Client: How can a small protein grip a surface where greasy side chains lie among charges and exposed backbone groups? My target is a sarcosine oxidase subunit gamma family protein from Alphaproteobacteria, possibly a single domain.

Target sequence: MLEAKEVSRRDEAAPALDEVTIRLLPRSARFSLRLRPAEAKRLGRVADFALDQDINRLVATGERRSLRLGPDDWLLLAPEAGSEAIAEEIGSGLAGVFHALVDIGHREIAFEIAGQAGARVINSGCPLDLADAAFPAGSATRTLLAKAEIVLARPGEAPLWRVECGRSFAAYVEGWLTEAAAAVNGRR

Starting 63-residue minibinder: DDDDDDLEEILEEYKDKIDVEENDDGSLSIEYSKNGKSFPQQFFYKKDKKQIKKFLENAEKMF

Consultant: It has to cover the nonpolar parts without stranding polar groups away from water. Here the target offers one nonpolar patch around Ile55 and Pro71, beside Asp54, and another around Pro127, Leu128 and Leu144, beside Asp129. Every structure and every gain, loss or tie that follows is a computational estimate, not a measurement.

Client: Each variant edits the parent sequence, the best binder so far. Loop residue Phe39 rests on the target's Pro127, Leu128, Thr143 and Leu144, while strand residue Gln42 hydrogen-bonds to the target's Arg142 backbone. Does Phe39Arg + Gln42Ala weaken or strengthen binding?

Consultant: It weakens predicted binding greatly, leaving no reliable pose. A charge on a greasy patch and a deleted hydrogen bond could both contribute.

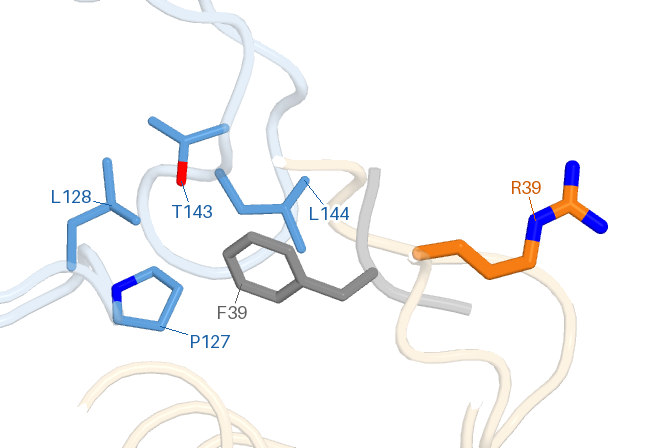
Phe39Arg beside Pro127, Leu128, Thr143 and Leu144, with the old side chain gray, the new one orange and target residues blue. Throughout, dashed lines are the polar contacts of just the one model drawn; the text goes by what most predictions agree on, which may be fewer bonds.

Client: Phe43, on that strand, covers the target's Ile55, Leu69, Gly70 and Pro71. Would Gln42Arg + Phe43Met tend to improve or spoil binding?

Consultant: It tends to spoil it badly, with no convincing complex predicted. Methionine may replace a flat ring poorly, and arginine may dislike the target's nearby Arg142.

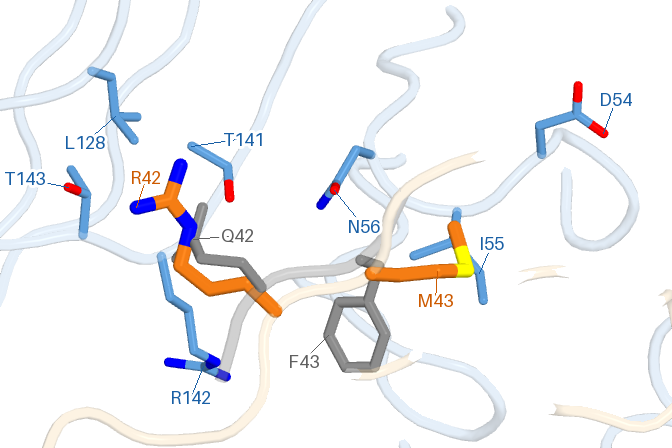
Gln42Arg + Phe43Met laid onto the parent's pose near target residues Ile55, Asn56 and Arg142.

Client: The binder's Leu56, in its second helix, has no lasting target contact. Does Phe39Met + Leu56Phe compromise binding?

Consultant: No, it's a predicted improvement and becomes the parent sequence. Met39 keeps the target's Pro127 and Leu144, and the backbone of Phe43 gains a hydrogen bond to the target's Asn56. Phe56 makes no steady contact either, so any benefit from it is probably indirect.

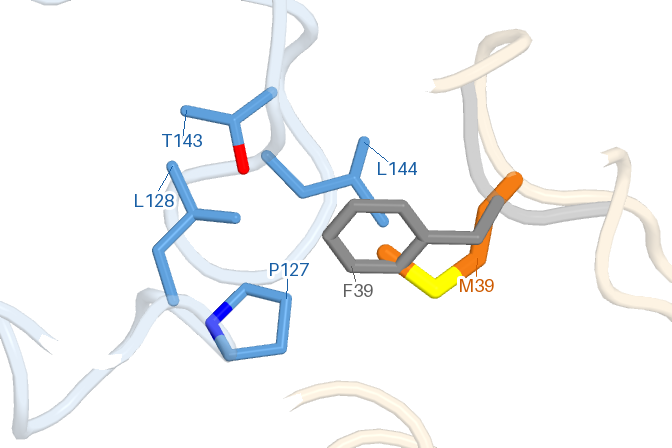
Phe39Met near target residues Pro127, Leu128, Thr143 and Leu144.

Client: Gln42 still bonds to the target's Arg142, and helix residue Gln51 touches the target's Ala134. What does Gln42Leu + Gln51Leu do?

Consultant: It weakens predicted binding. Leu42 lies against the target's Arg142 and Thr143, and Leu51 keeps Ala134, but nonpolar contact apparently cannot repay the missing hydrogen bond.

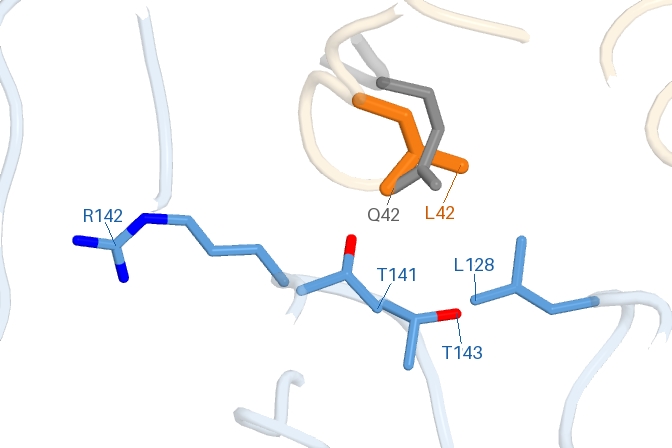
Gln42Leu near target residues Thr141, Arg142 and Thr143.

Client: On that helix, Lys54 meets the target's Asp129, and Phe55 its Pro127 and Leu128. Does Lys54Glu + Phe55Pro improve matters?

Consultant: The prediction is that it spoils binding. Glu54 brings negative charge close to Asp129, and Pro55 retains only Leu128. Repulsion and proline's tendency to distort helices are both plausible causes.

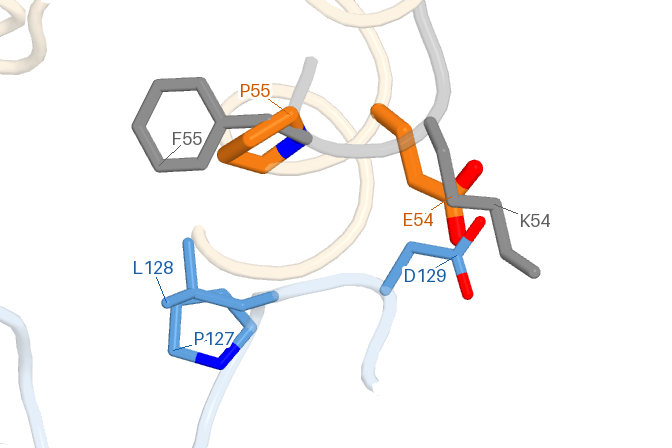
Lys54Glu + Phe55Pro near target residues Pro127, Leu128 and Asp129.

Client: Loop residue Tyr45 leans on the target's Asp54 and hydrogen-bonds to its Ile55 backbone. With Gln51 still on Ala134, does Tyr45Pro + Gln51Glu compromise binding?

Consultant: Yes, severely, and the predicted pose becomes unreliable. Proline cannot reproduce tyrosine's reach or hydrogen bond, though the added acid may share the blame.

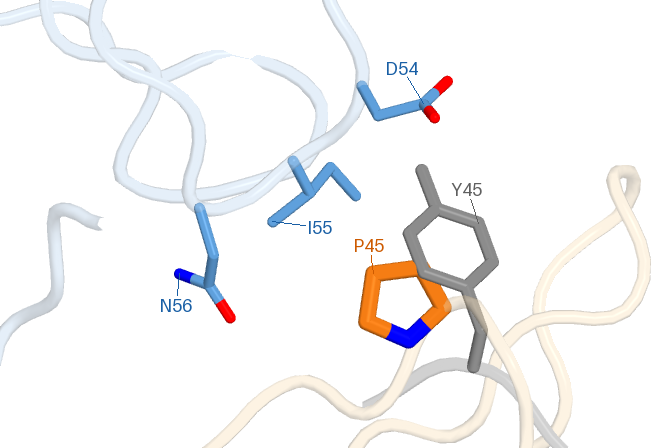
Tyr45Pro near target residues Asp54, Ile55 and Asn56.

Client: Met39 touches the target's Pro127 and Leu144, and Lys54 its Asp129. Does Met39Phe + Lys54Glu weaken or strengthen binding?

Consultant: It weakens it in the model. Phe39 adds the target's Thr143, but Glu54 again faces Asp129, and Phe43 loses its backbone hydrogen bond. Like charges are the likelier culprit, since both Glu54 variants fall behind.

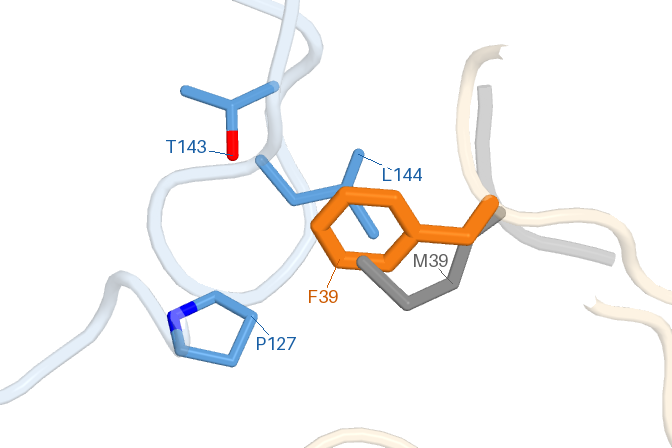
Met39Phe near target residues Pro127, Thr143 and Leu144.

Client: Helix residue Asn58 rests on the target's Pro127 and bonds to its backbone, alongside Phe55. Would Phe55Lys + Asn58Ser help or hurt?

Consultant: It is expected to hurt greatly. Ser58 preserves the hydrogen bond and Lys55 reaches the target's Leu128, but neither packs against Pro127. Covering that proline seems to matter beyond the bond itself.

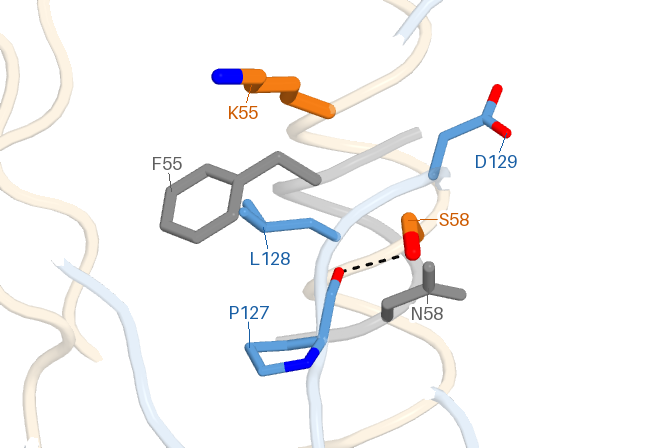
Phe55Lys + Asn58Ser near target residues Pro127, Leu128 and Asp129.

Client: Loop residue Asp25 just grazes the target's Ile55, and Gln51 touches its Ala134. Does Asp25Leu + Gln51Lys compromise binding?

Consultant: Yes, predicted binding falls. Leu25 reaches the target's Ile55 and Pro71, and Lys51 bonds to the Ala134 backbone, while the binder's Met62 trades Leu144 for Cys126. These contacts don't readily explain the loss.

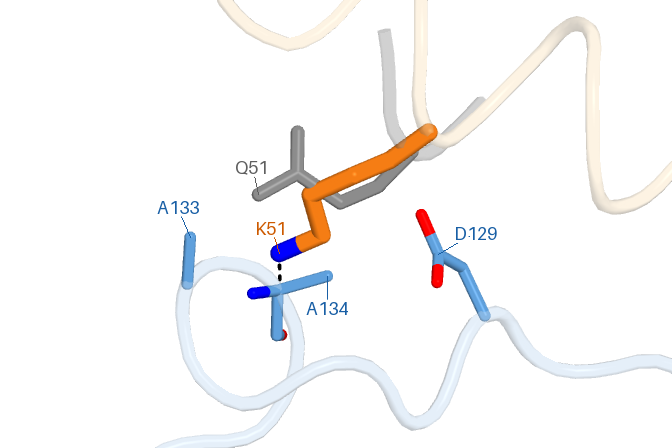
Gln51Lys near target residues Asp129, Ala133 and Ala134.

Client: Gln42 and Asn58 each hydrogen-bond to target backbone. What about Gln42Met + Asn58Phe?

Consultant: Predicted binding weakens sharply, with no trustworthy pose. Neither replacement can supply its amide's bond, and the ring may also crowd the target's Pro127 loop.

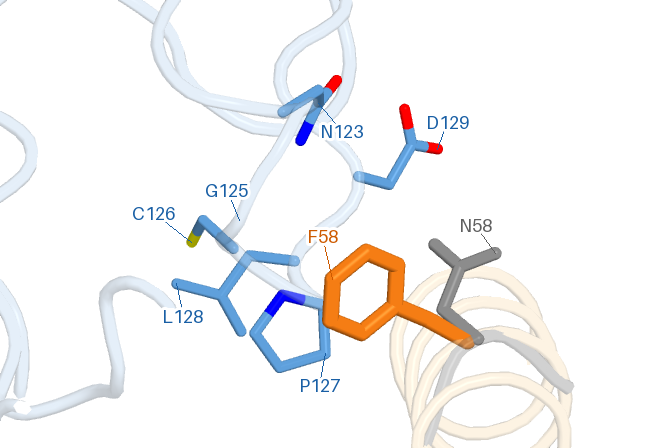
Asn58Phe laid onto the parent's pose near target residues Gly125, Cys126 and Pro127.

Client: Strand residue Ser27 brushes the target's Ile55, and Phe43 spans the patch from Ile55 to Pro71. Does Ser27Leu + Phe43Thr improve or spoil binding?

Consultant: It spoils it badly, and no dependable complex is predicted. Threonine is probably too small to cover that patch.

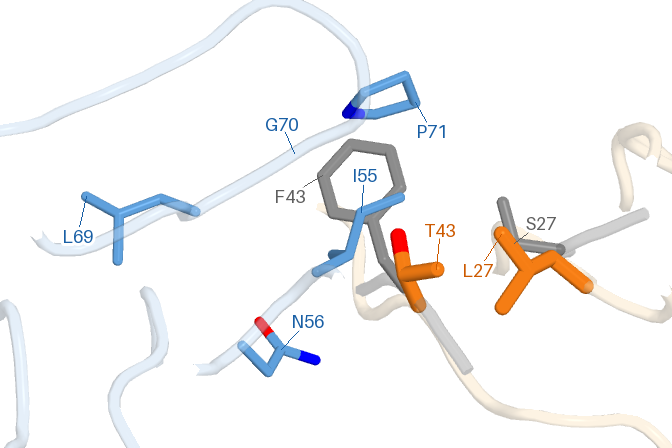
Ser27Leu + Phe43Thr near target residues Ile55, Leu69, Gly70 and Pro71.

Client: Tyr45 holds the target's Asp54 and Ile55, and Lys54 meets its Asp129. Does Tyr45Leu + Lys54Leu compromise binding?

Consultant: Yes, the computed loss is large. Leu54 still touches Asp129, but Leu45 has no lasting contact. Losing the tyrosine's hold is a likely cause, perhaps compounded by setting leucine against an acid.

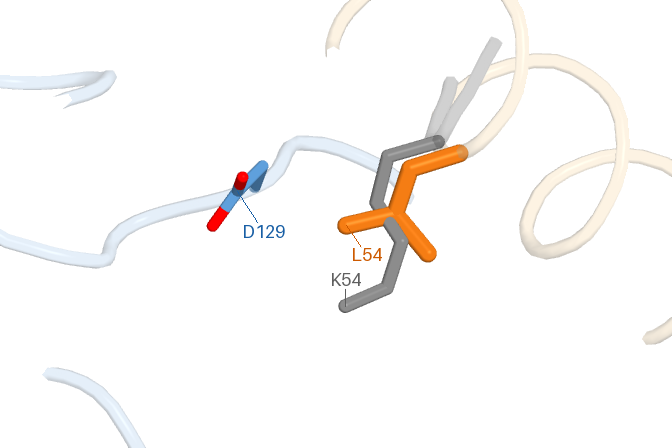
Lys54Leu beside the target's Asp129.

Client: Asp25 and Tyr45 both sit by the target's Ile55. Does Asp25Trp + Tyr45Leu weaken or strengthen binding?

Consultant: It weakens predicted binding greatly, and the pose is uncertain. The tyrosine's hydrogen bond is forfeited again, and tryptophan may be too bulky here.

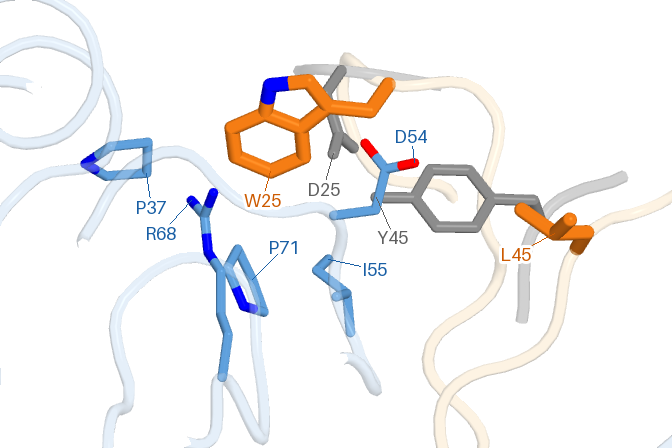
Asp25Trp + Tyr45Leu near target residues Asp54, Ile55, Arg68 and Pro71.

Client: Phe43 covers the target's Ile55 and Pro71 patch, and Phe55 its Pro127 and Leu128. Would Phe43Tyr + Phe55Tyr help or hurt?

Consultant: It is predicted to help, and becomes the parent sequence. Both rings keep their contacts, and Gln42 now touches the target's Leu128. Retaining the rings probably preserves the fit, but no new hydrogen bond from either hydroxyl explains the gain.

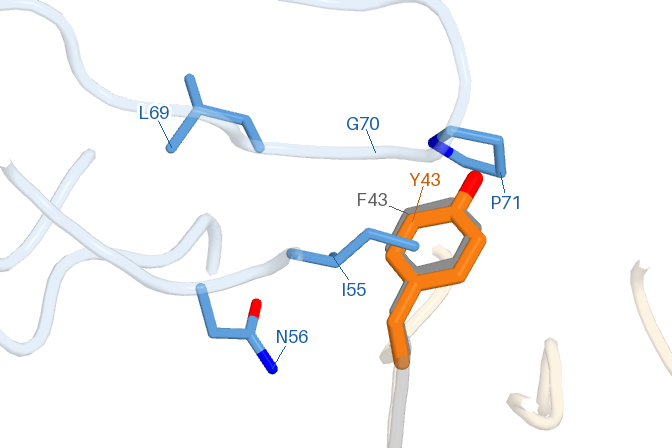
Phe43Tyr near target residues Ile55, Asn56, Leu69, Gly70 and Pro71.

Client: Ser27 hardly reaches the target's Ile55, while Met62, at the helix end, lies on its Pro127 and Leu144. Does Ser27Leu + Met62Tyr compromise binding?

Consultant: No, it roughly matches the parent sequence in the prediction, so the parent stays. Leu27 gains the target's Ile55 and Pro71, while Tyr62 moves to Gly125 and Ala146, bonding to the latter's backbone. Gains and losses may cancel.

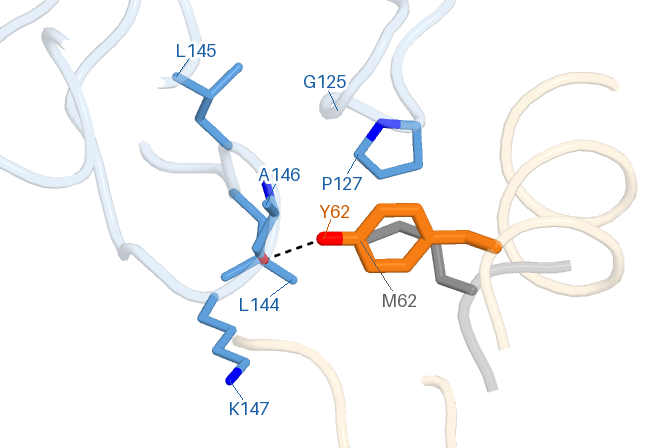
Met62Tyr near target residues Gly125, Pro127, Leu144 and Ala146.

Client: Helix residue Ala59 skims the target's Pro127, and Tyr45 still holds its Asp54 and Ile55. What does Tyr45Arg + Ala59Trp do?

Consultant: It weakens modelled binding. Arg45 forms a salt bridge with Asp54 but approaches the target's Arg57 and lacks the backbone bond. Trp59 takes Pro127 and Leu144 while Met39 loses both, which suggests displacement rather than added coverage.

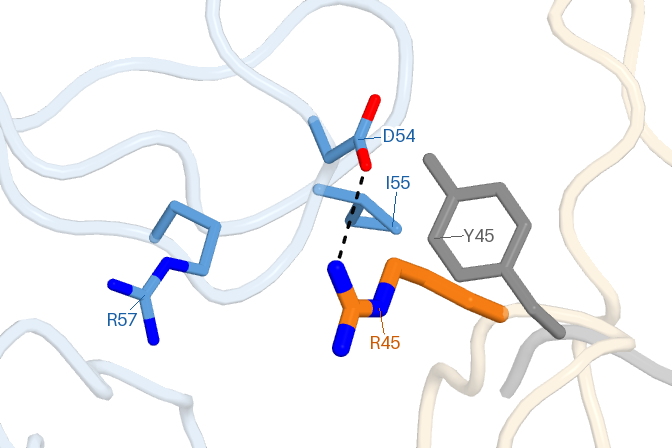
Tyr45Arg near target residues Asp54, Ile55 and Arg57.

Client: Gln42 now touches the target's Leu128 and bonds to its Thr141. With Tyr45 placed as before, does Gln42Ala + Tyr45Ile improve or spoil binding?

Consultant: It is expected to spoil it badly. Neither new residue keeps a steady contact, and Tyr43 loses its backbone bond to the target's Asn56. The polar links on either side may help seat that strand.

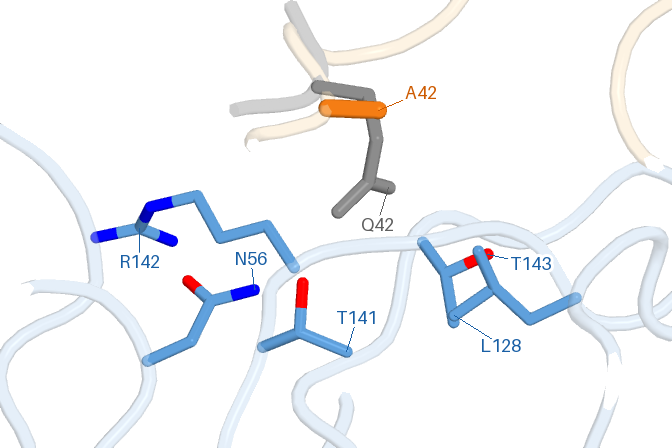
Gln42Ala near target residues Leu128, Thr141 and Arg142.

Client: Asp25 still grazes the target's Ile55, and Met39 touches its Pro127 and Leu144. Does Asp25Leu + Met39Phe compromise binding?

Consultant: No, it's a predicted improvement and is kept. Leu25 covers the target's Ile55 and Pro71, Phe39 rests on Leu144, and the binder's Pro40 gains Thr143. Extra nonpolar coverage may explain it. Both edits appear earlier in losing variants, which casts suspicion on their partners there, Gln51Lys and Lys54Glu.

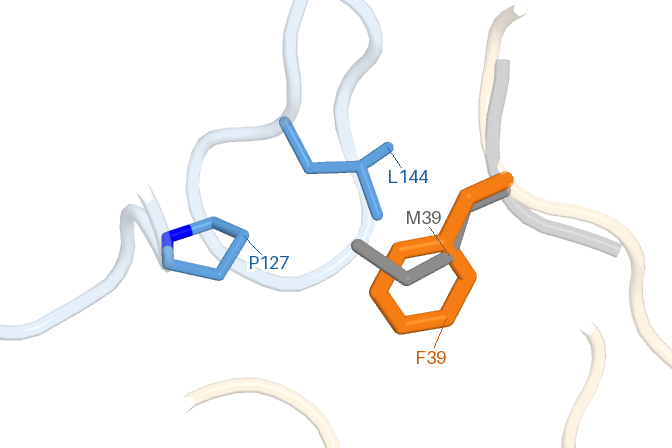
Met39Phe near target residues Pro127 and Leu144.

Client: Which design comes out best overall?

Consultant: That last one, with a confidently modelled interface and far better predicted binding than the start. It carries Asp25Leu + Phe43Tyr + Phe55Tyr + Leu56Phe, with position 39 back at phenylalanine.

Final sequence: DDDDDDLEEILEEYKDKIDVEENDLGSLSIEYSKNGKSFPQQYFYKKDKKQIKKYFENAEKMF

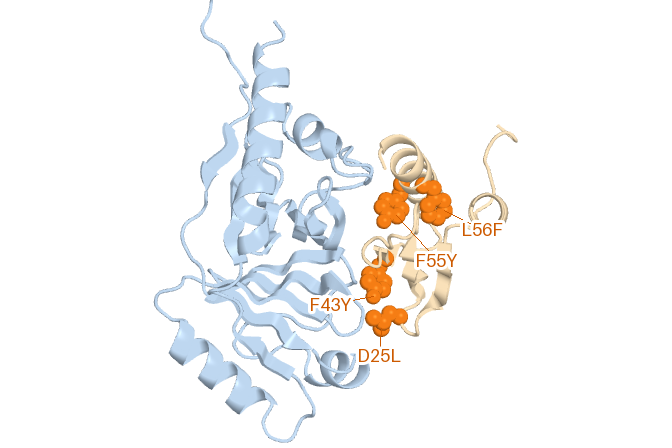
The final complex, with the target pale blue, the binder pale orange and side chains that differ from the start as orange spheres.

Client: So what does this target want from a binder?

Consultant: The predictions favor aromatic cover on both nonpolar patches, framed by hydrogen bonds, although paired edits leave individual contributions uncertain. Binder position 43 suits a ring over the target's Ile55, Leu69, Gly70 and Pro71, with leucine at 25 alongside. Position 55 suits a ring over the target's Pro127 and Leu128, and 39 accepts phenylalanine or methionine against Leu144.

They also favor keeping the binder's Gln42 by the target's Thr141 and Arg142, Tyr45 by Asp54 and Ile55, Asn58 on Pro127, Gln51 on Ala134 and Lys54 beside Asp129. Positions 27 and 62 look more tolerant. Avoid an acid facing Asp129, charges at 39 or 55, proline in the helix, losing the ring at 43, and trading the hydrogen bonds at 42, 45 or 58 for greasy side chains.